# Designing a minibinder against TsaE

The target is TsaE from Akkermansiaceae, a protein involved in making the tRNA modification threonylcarbamoyladenosine. The binding site combines largely hydrophobic strands with neighbouring loops and helices.

Target sequence: MSEWYKIFKNGPVLTHSPEEMRELGRRIGKILMPGEVLGVVGELGAGKTHLTQGVMEGLGSSDAAASPTFSLVHEHTDGRLRACHFDFYRLRDESELFGIGWDEYLDGDAVLIVEWANLFPDALPEETSWLLLEHAGECLRRVSLAPAHGADQ

Starting binder, 92 residues: MMTYKKIFEMALKVAENYLENEGKGKSPDDPILQFVKDSKKALELLKKGDAEKLIKSAEKLLEKYKDVKFSKTGVILYFSLLHGIKLYRKSQ

This is the structural model for those sequences.
Amino acid sequence: MSEWYKIFKNGPVLTHSPEEMRELGRRIGKILMPGEVLGVVGELGAGKTHLTQGVMEGLGSSDAAASPTFSLVHEHTDGRLRACHFDFYRLRDESELFGIGWDEYLDGDAVLIVEWANLFPDALPEETSWLLLEHAGECLRRVSLAPAHGADQ
Amino acid sequence: MMTYKKIFEMALKVAENYLENEGKGKSPDDPILQFVKDSKKALELLKKGDAEKLIKSAEKLLEKYKDVKFSKTGVILYFSLLHGIKLYRKSQ
Repeated sequence: MSEWYKIFKNGPVLTHSPEEMRELGRRIGKILMPGEVLGVVGELGAGKTHLTQGVMEGLGSSDAAASPTFSLVHEHTDGRLRACHFDFYRLRDESELFGIGWDEYLDGDAVLIVEWANLFPDALPEETSWLLLEHAGECLRRVSLAPAHGADQ
Repeated sequence: MMTYKKIFEMALKVAENYLENEGKGKSPDDPILQFVKDSKKALELLKKGDAEKLIKSAEKLLEKYKDVKFSKTGVILYFSLLHGIKLYRKSQ
């Protein structure tokens, strides 16, 4: 469905710096479709925040346009798509998602970018695309895609 | 606060649900099915209170499956094992 899956057509992508991780995010953000949910998982320092920042930049969003936020969600409304950034690591439990209206975010057409998505996987729709970020050396990072469609078993 | 026990308990539930549902339709040679079965076996060590053996088994699994093309379940389990090992070692 989404054209950005083609970025990973030859397997995982290696990045050599935070800026390369942000550039990968920009490539994804430029072609994201409404309603897509991205699960971004990786250890601390694997580049999740840099990737997410890149995605927002690719959407054309400005940090200054972010609405007032709970510490749990940041909304960006000034790009080509409305985008909401969640960090599940900040949640004490899954019920806090209910408290911030998670179902309403899922019912809309905003792009949802969810860091640490593996912590509450039942909260994510089956259509979620998963990006796994791993250390691959001192400055190297590896980004793997598990696409919702064609998530071959 | 997320503890290693909580993340491993969640991972075990994910593995069990997969095997009871999606996994039933897979070939026995499917690498994701194999990874899920291996992960479940290791994660059951948590119920026995044998965290050190669980950690050793999880480290071997991560190395064995590091190059497998992941599905949704594969990504969730793989990273949950990675994260659980890190939380365990931090707690020691």

Every structure and outcome here is a computational prediction, with no experimental measurement behind it. Each step makes one replacement in the parent sequence, meaning the best design so far.

## 1. Met10 to Glu

Q: What happens when binder Met10, in helix 1, becomes Glu?

A: The variant comes out behind in the prediction and is dropped. Met10 rests against target Pro121, whereas the Glu variant cannot be placed reliably. A carboxylate probably suits that nonpolar ring poorly.

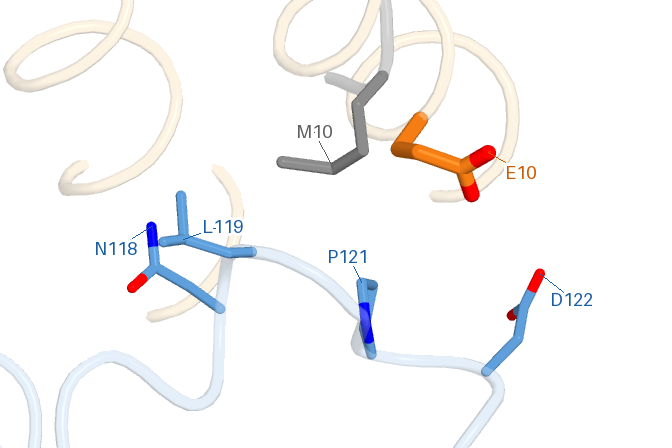
Met10 to Glu, with the old side chain gray, the new one orange, and target Leu119, Pro121 and Asp122 blue. Each close-up shows one of several predicted models, with close polar atoms joined by dashes; some don't hold up in repeat predictions, and the text doesn't count them.

## 2. Phe79 to Arg

Q: How does Arg fare in place of binder Phe79, in helix 5?

A: It is far inferior by the score, so Phe stays. The ring contacts target Val41, Gly42, Glu43, Trp116, Asn118 and Leu132. Arg yields no dependable binding arrangement, plausibly because a long, charged side chain is costly to bury here.

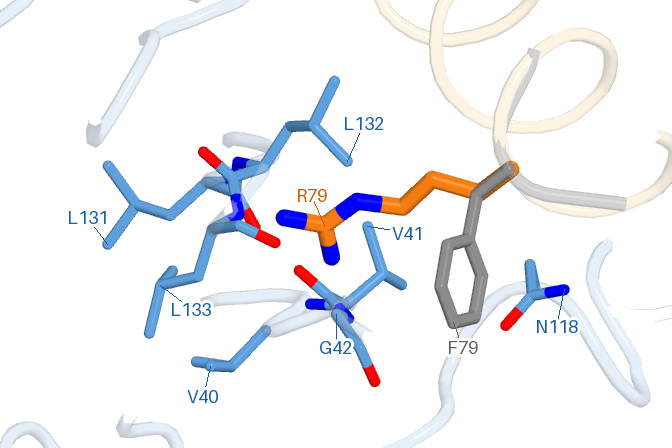
Phe79 to Arg, laid onto the earlier design's pose, with target Val41, Gly42, Asn118 and Leu132.

## 3. Phe79 to Gln

Q: What if binder Phe79 becomes uncharged Gln?

A: A much weaker binder is expected, and the parent sequence stands. The ring is gone and the binder's placement is again uncertain. Even without charge, a long side chain with a polar tip may fit badly beside target Val41 and Leu132.

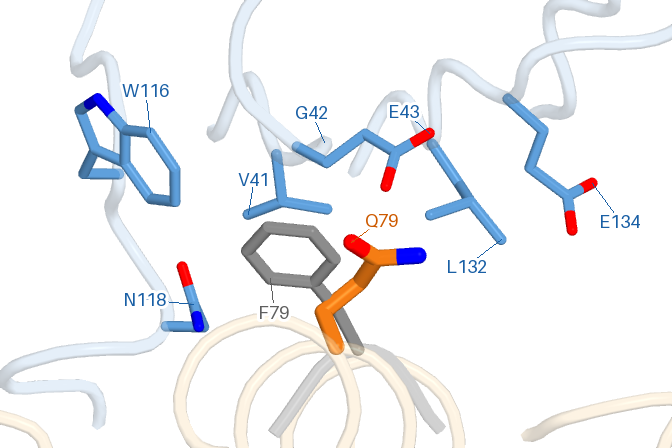
Phe79 to Gln, with target Val41, Trp116, Asn118 and Leu132.

## 4. Lys13 to Val

Q: What follows from changing binder Lys13 to Val in helix 1?

A: The design is inferior by the score and is set aside. Lys13 has no lasting target contact and the variant has no trustworthy pose, so contacts offer no explanation. Valine's low helix propensity might contribute.

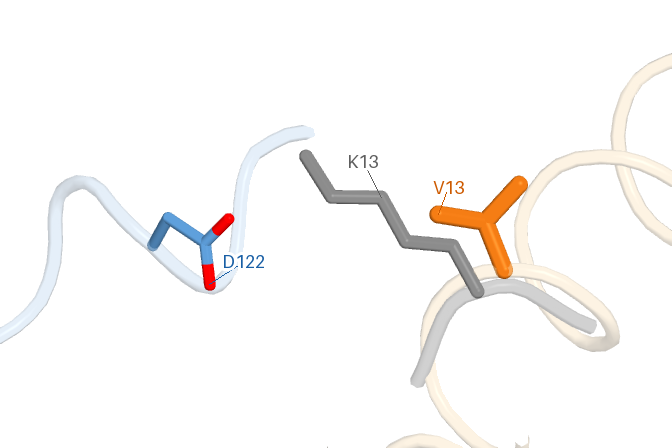
Lys13 to Val, with target Asp122.

## 5. Phe70 to Met

Q: How does Met compare with binder Phe70, in helix 4?

A: Met falls behind in the prediction, and Phe remains. Phe70 lies against target Leu132, while the variant's complex is uncertain. A flexible chain may supply less support than a rigid ring, although both are hydrophobic.

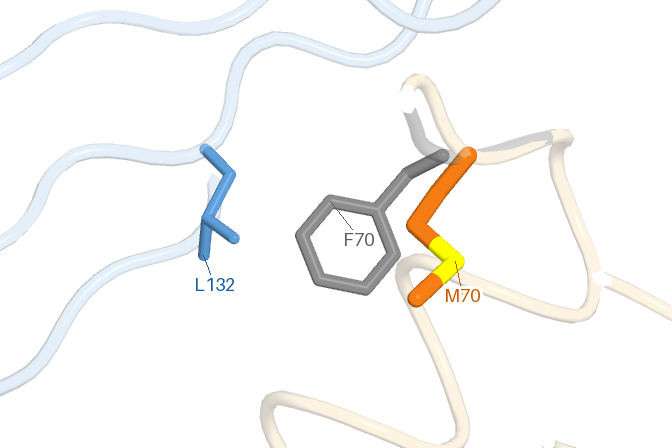
Phe70 to Met, with target Leu132.

## 6. Lys72 to Ile

Q: What does replacing binder Lys72 with Ile do in helix 5?

A: The variant is expected to be a much weaker binder and is discarded. Lys72 leans on target Trp130; with Ile, no reliable complex emerges. Perhaps the shorter, branched residue cannot imitate lysine, which can cover a ring while leaving its charge exposed.

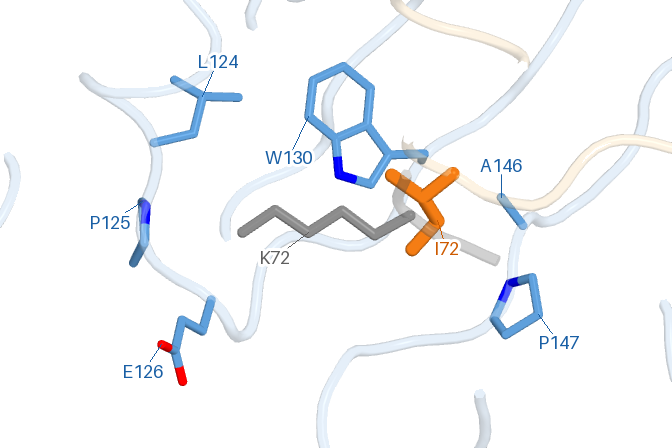
Lys72 to Ile, with target Glu126, Trp130 and Pro147.

## 7. Tyr18 to Glu

Q: What is the effect of binder Tyr18 to Glu, in helix 1?

A: The prediction is about level, leaving the parent sequence in place. Neither residue consistently reaches the target. Binder Val75 gains contact with target Ala146, without evident benefit.

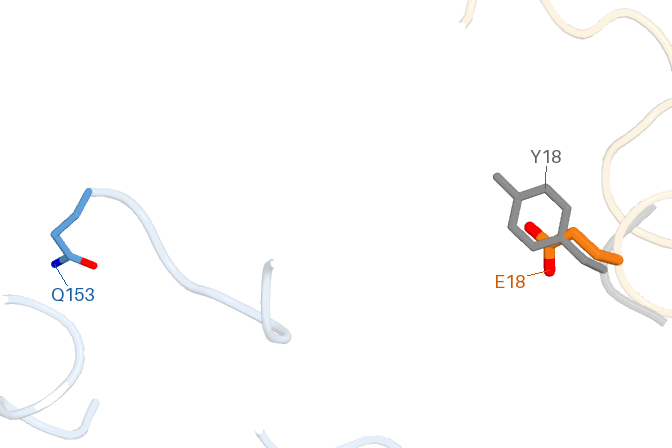
Tyr18 to Glu, with target Gln153.

## 8. Lys26 to Thr

Q: What happens when Lys26, in a binder loop, becomes Thr?

A: The designs are roughly tied by the score, so Lys stays. Neither side chain holds a target contact. Binder Val75 loses its packing against target Trp130, apparently at little cost.

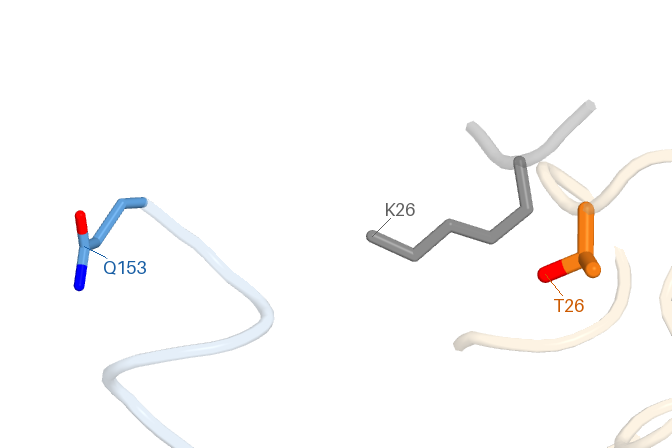
Lys26 to Thr, with target Gln153.

## 9. Phe79 to Ser

Q: How does Ser fare in place of binder Phe79?

A: It comes out far ahead in the prediction, and this variant becomes the parent sequence. Of the ring's many target partners, Ser keeps only Val41. Elsewhere, binder Phe70 gains target Pro12, and binder Lys69 approaches the similarly charged target Arg142.

A compact residue may let the helix settle in a way that the larger Phe, Arg and Gln do not. A wide spread of contacts need not mean a comfortable fit.

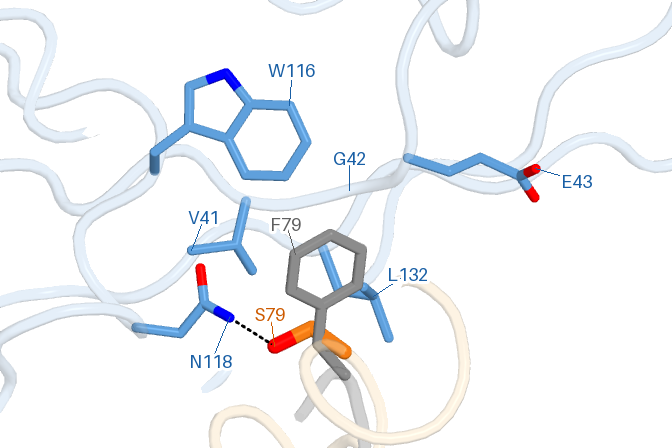
Phe79 to Ser, with target Val41, Gly42, Trp116 and Leu132.

## 10. His83 to Gln

Q: With Ser79 in place, what does binder His83 to Gln do in helix 5?

A: A stronger binder is expected, and the replacement is carried forward. His packs against target Tyr89 and Trp116. Gln gives up Tyr89, keeps Trp116, and hydrogen bonds to target Asn118 and the backbone of Gly42. Its flexible amide, both donor and acceptor, seems well matched to these polar groups.

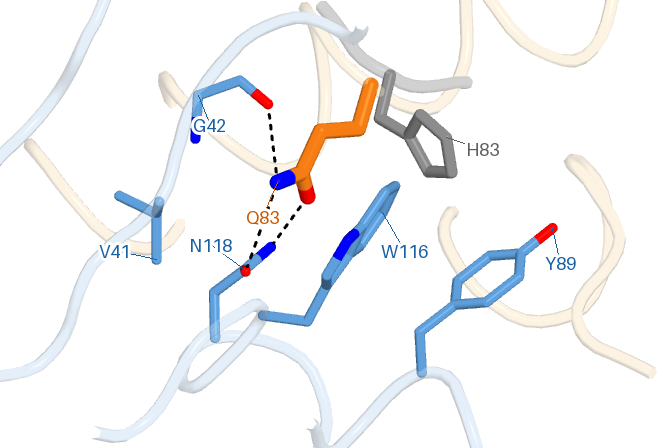
His83 to Gln, with target Gly42, Tyr89, Trp116 and Asn118.

## 11. Lys69 to Trp

Q: What if binder Lys69, in helix 4, becomes Trp?

A: The result is inferior by the score and is not kept. Lys touches target Leu132 and forms a salt bridge with Glu134, despite lying near Arg142. Trp instead meets target Ala148. Binder Lys72 gains packing on target Trp130, but binder Phe70 loses target Pro12 and its backbone hydrogen bond to Ala148. The losses probably outweigh any relief from charge repulsion.

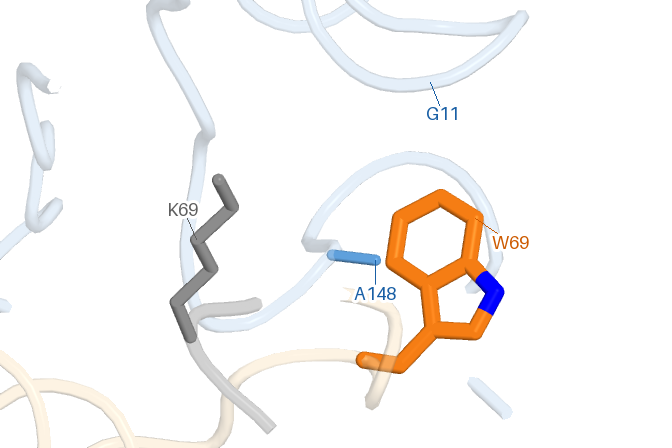
Lys69 to Trp, with the old binder laid onto the new pose beside target Gly11 and Ala148.

## 12. Met2 to Arg

Q: How does Arg compare with Met2, in the binder's opening loop?

A: Similar binding is predicted, and Met remains. Both residues lie against target Tyr89 and Leu119, and Arg adds a hydrogen bond to the backbone of target Leu91. That bond may merely replace one with water.

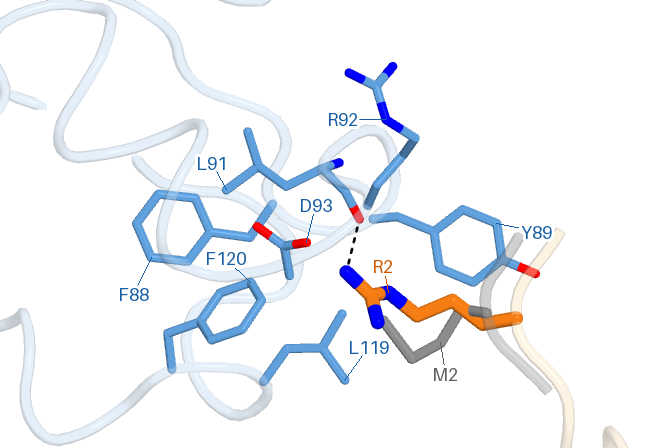
Met2 to Arg, with target Tyr89, Leu91 and Leu119.

## 13. Ser79 to Ile

Q: What follows when binder Ser79 becomes Ile?

A: The two come out about even in the prediction, so Ser stays. Ile retains target Val41 and adds Gly42, Asn118 and Leu132. This suggests that serine's hydroxyl is dispensable and that short reach matters more than extra packing.

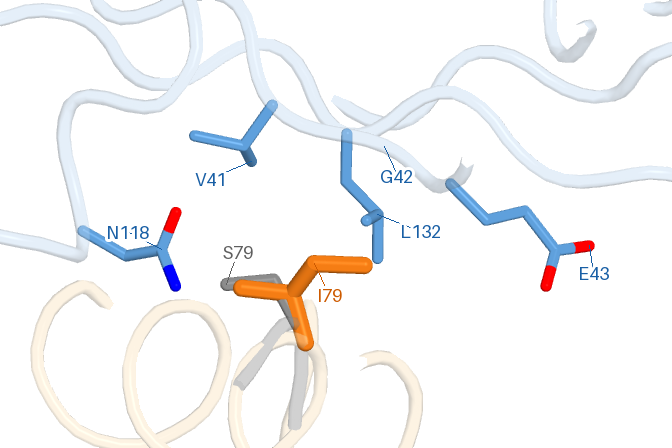
Ser79 to Ile, with target Val41, Gly42, Asn118 and Leu132.

## 14. Lys90 to Arg

Q: What does binder Lys90 to Arg do in helix 5?

A: Little changes by the score, and the parent sequence stands. Lys only grazes target Leu44, while Arg settles against it with the same charge. The added contact may be too peripheral to matter.

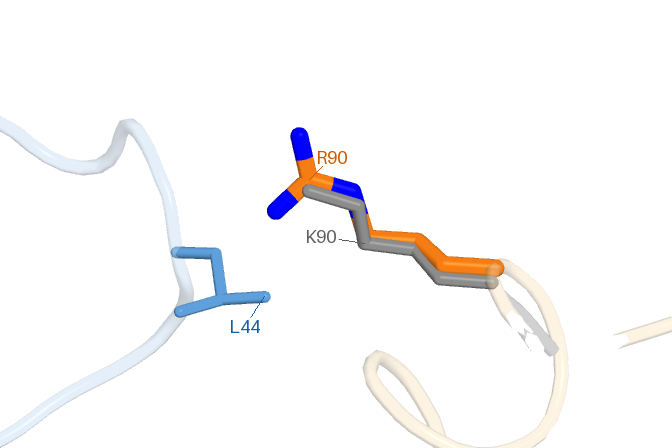
Lys90 to Arg, with target Leu44.

## 15. Lys6 to Gln

Q: How does the design respond to binder Lys6 to Gln, in helix 1?

A: It lands far behind in the prediction, so Lys is retained. Lys hydrogen bonds to the backbone of target Arg92, whereas Gln finds no regular partner. Binder Phe70 also loses its backbone bond to target Ala148, and binder Val75 leaves target Leu132. The long, charged lysine may therefore help position the whole binder.

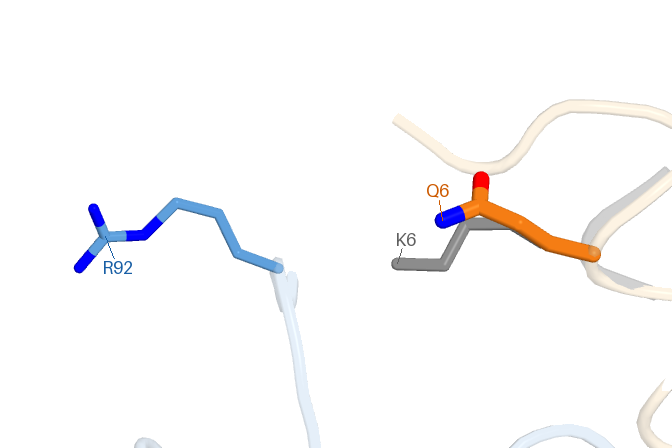
Lys6 to Gln, with target Arg92.

## 16. Ser71 to Ile

Q: What happens when binder Ser71, between helices 4 and 5, becomes Ile?

A: The variant is far inferior by the score and is dropped. Ser brushes target Ala146 and Pro147; Ile brushes only Ala146. Binder Lys72 gains target Trp130 and binder Lys69 moves away from target Arg142, but binder Phe70 and Val75 again lose their respective links to target Ala148 and Leu132. A bulkier, branched residue may distort this short turn.

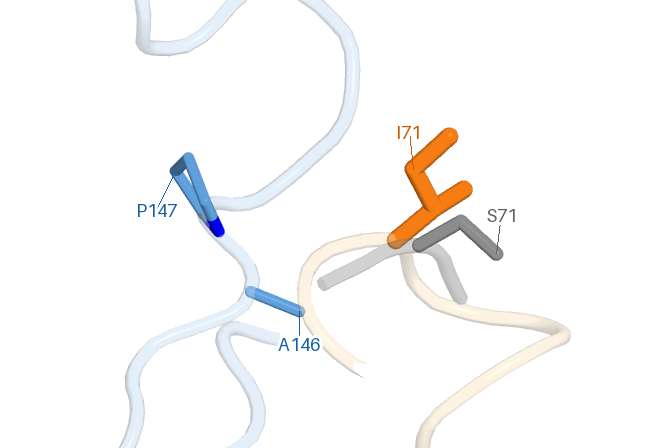
Ser71 to Ile, with target Ala146 and Pro147.

## The resulting design

The best design, from step 10, combines Phe79 to Ser with His83 to Gln. Its interface is confidently modelled, and it is expected to be a much stronger binder than the starting design.

Final sequence: MMTYKKIFEMALKVAENYLENEGKGKSPDDPILQFVKDSKKALELLKKGDAEKLIKSAEKLLEKYKDVKFSKTGVILYSSLLQGIKLYRKSQ

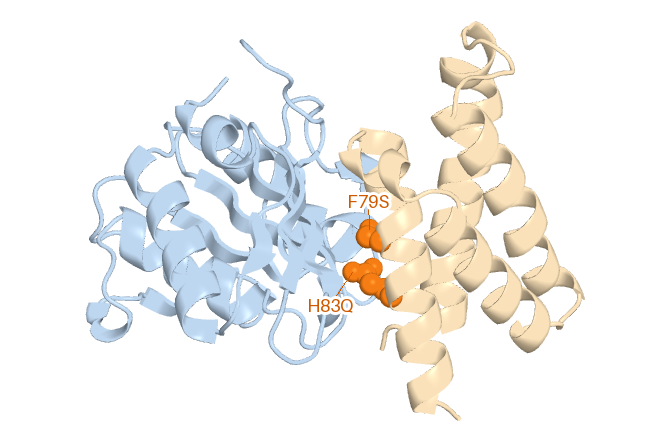
The final complex, with the target pale blue, the binder pale orange, and binder Ser79 and Gln83 as orange spheres.

## What TsaE wants from a binder

The predictions favor an interface centred on binder helix 5. Position 79 suits a compact side chain, Ser or Ile, against target Val41. Position 83 suits an amide that bonds to target Gly42 and Asn118. Binder Val75, Ile76 and Tyr78 cover the patch around target Trp130 and Leu132, though no step tests them.

Around that core, the predictions favor nonpolar Met10, aromatic Phe70 and small Ser71 in the binder. They also favor lysines at binder positions 6, 69 and 72, which in the final model meet the target's Arg92 backbone, Glu134 and Glu126, respectively. Binder positions 2, 18, 26 and 90 tolerate the replacements tried.

The predictions argue against Phe and especially Arg or Gln at binder position 79, Glu at 10, Val at 13, Met at 70 and Ile at 71, and against trading those interface lysines for the uncharged residues tried.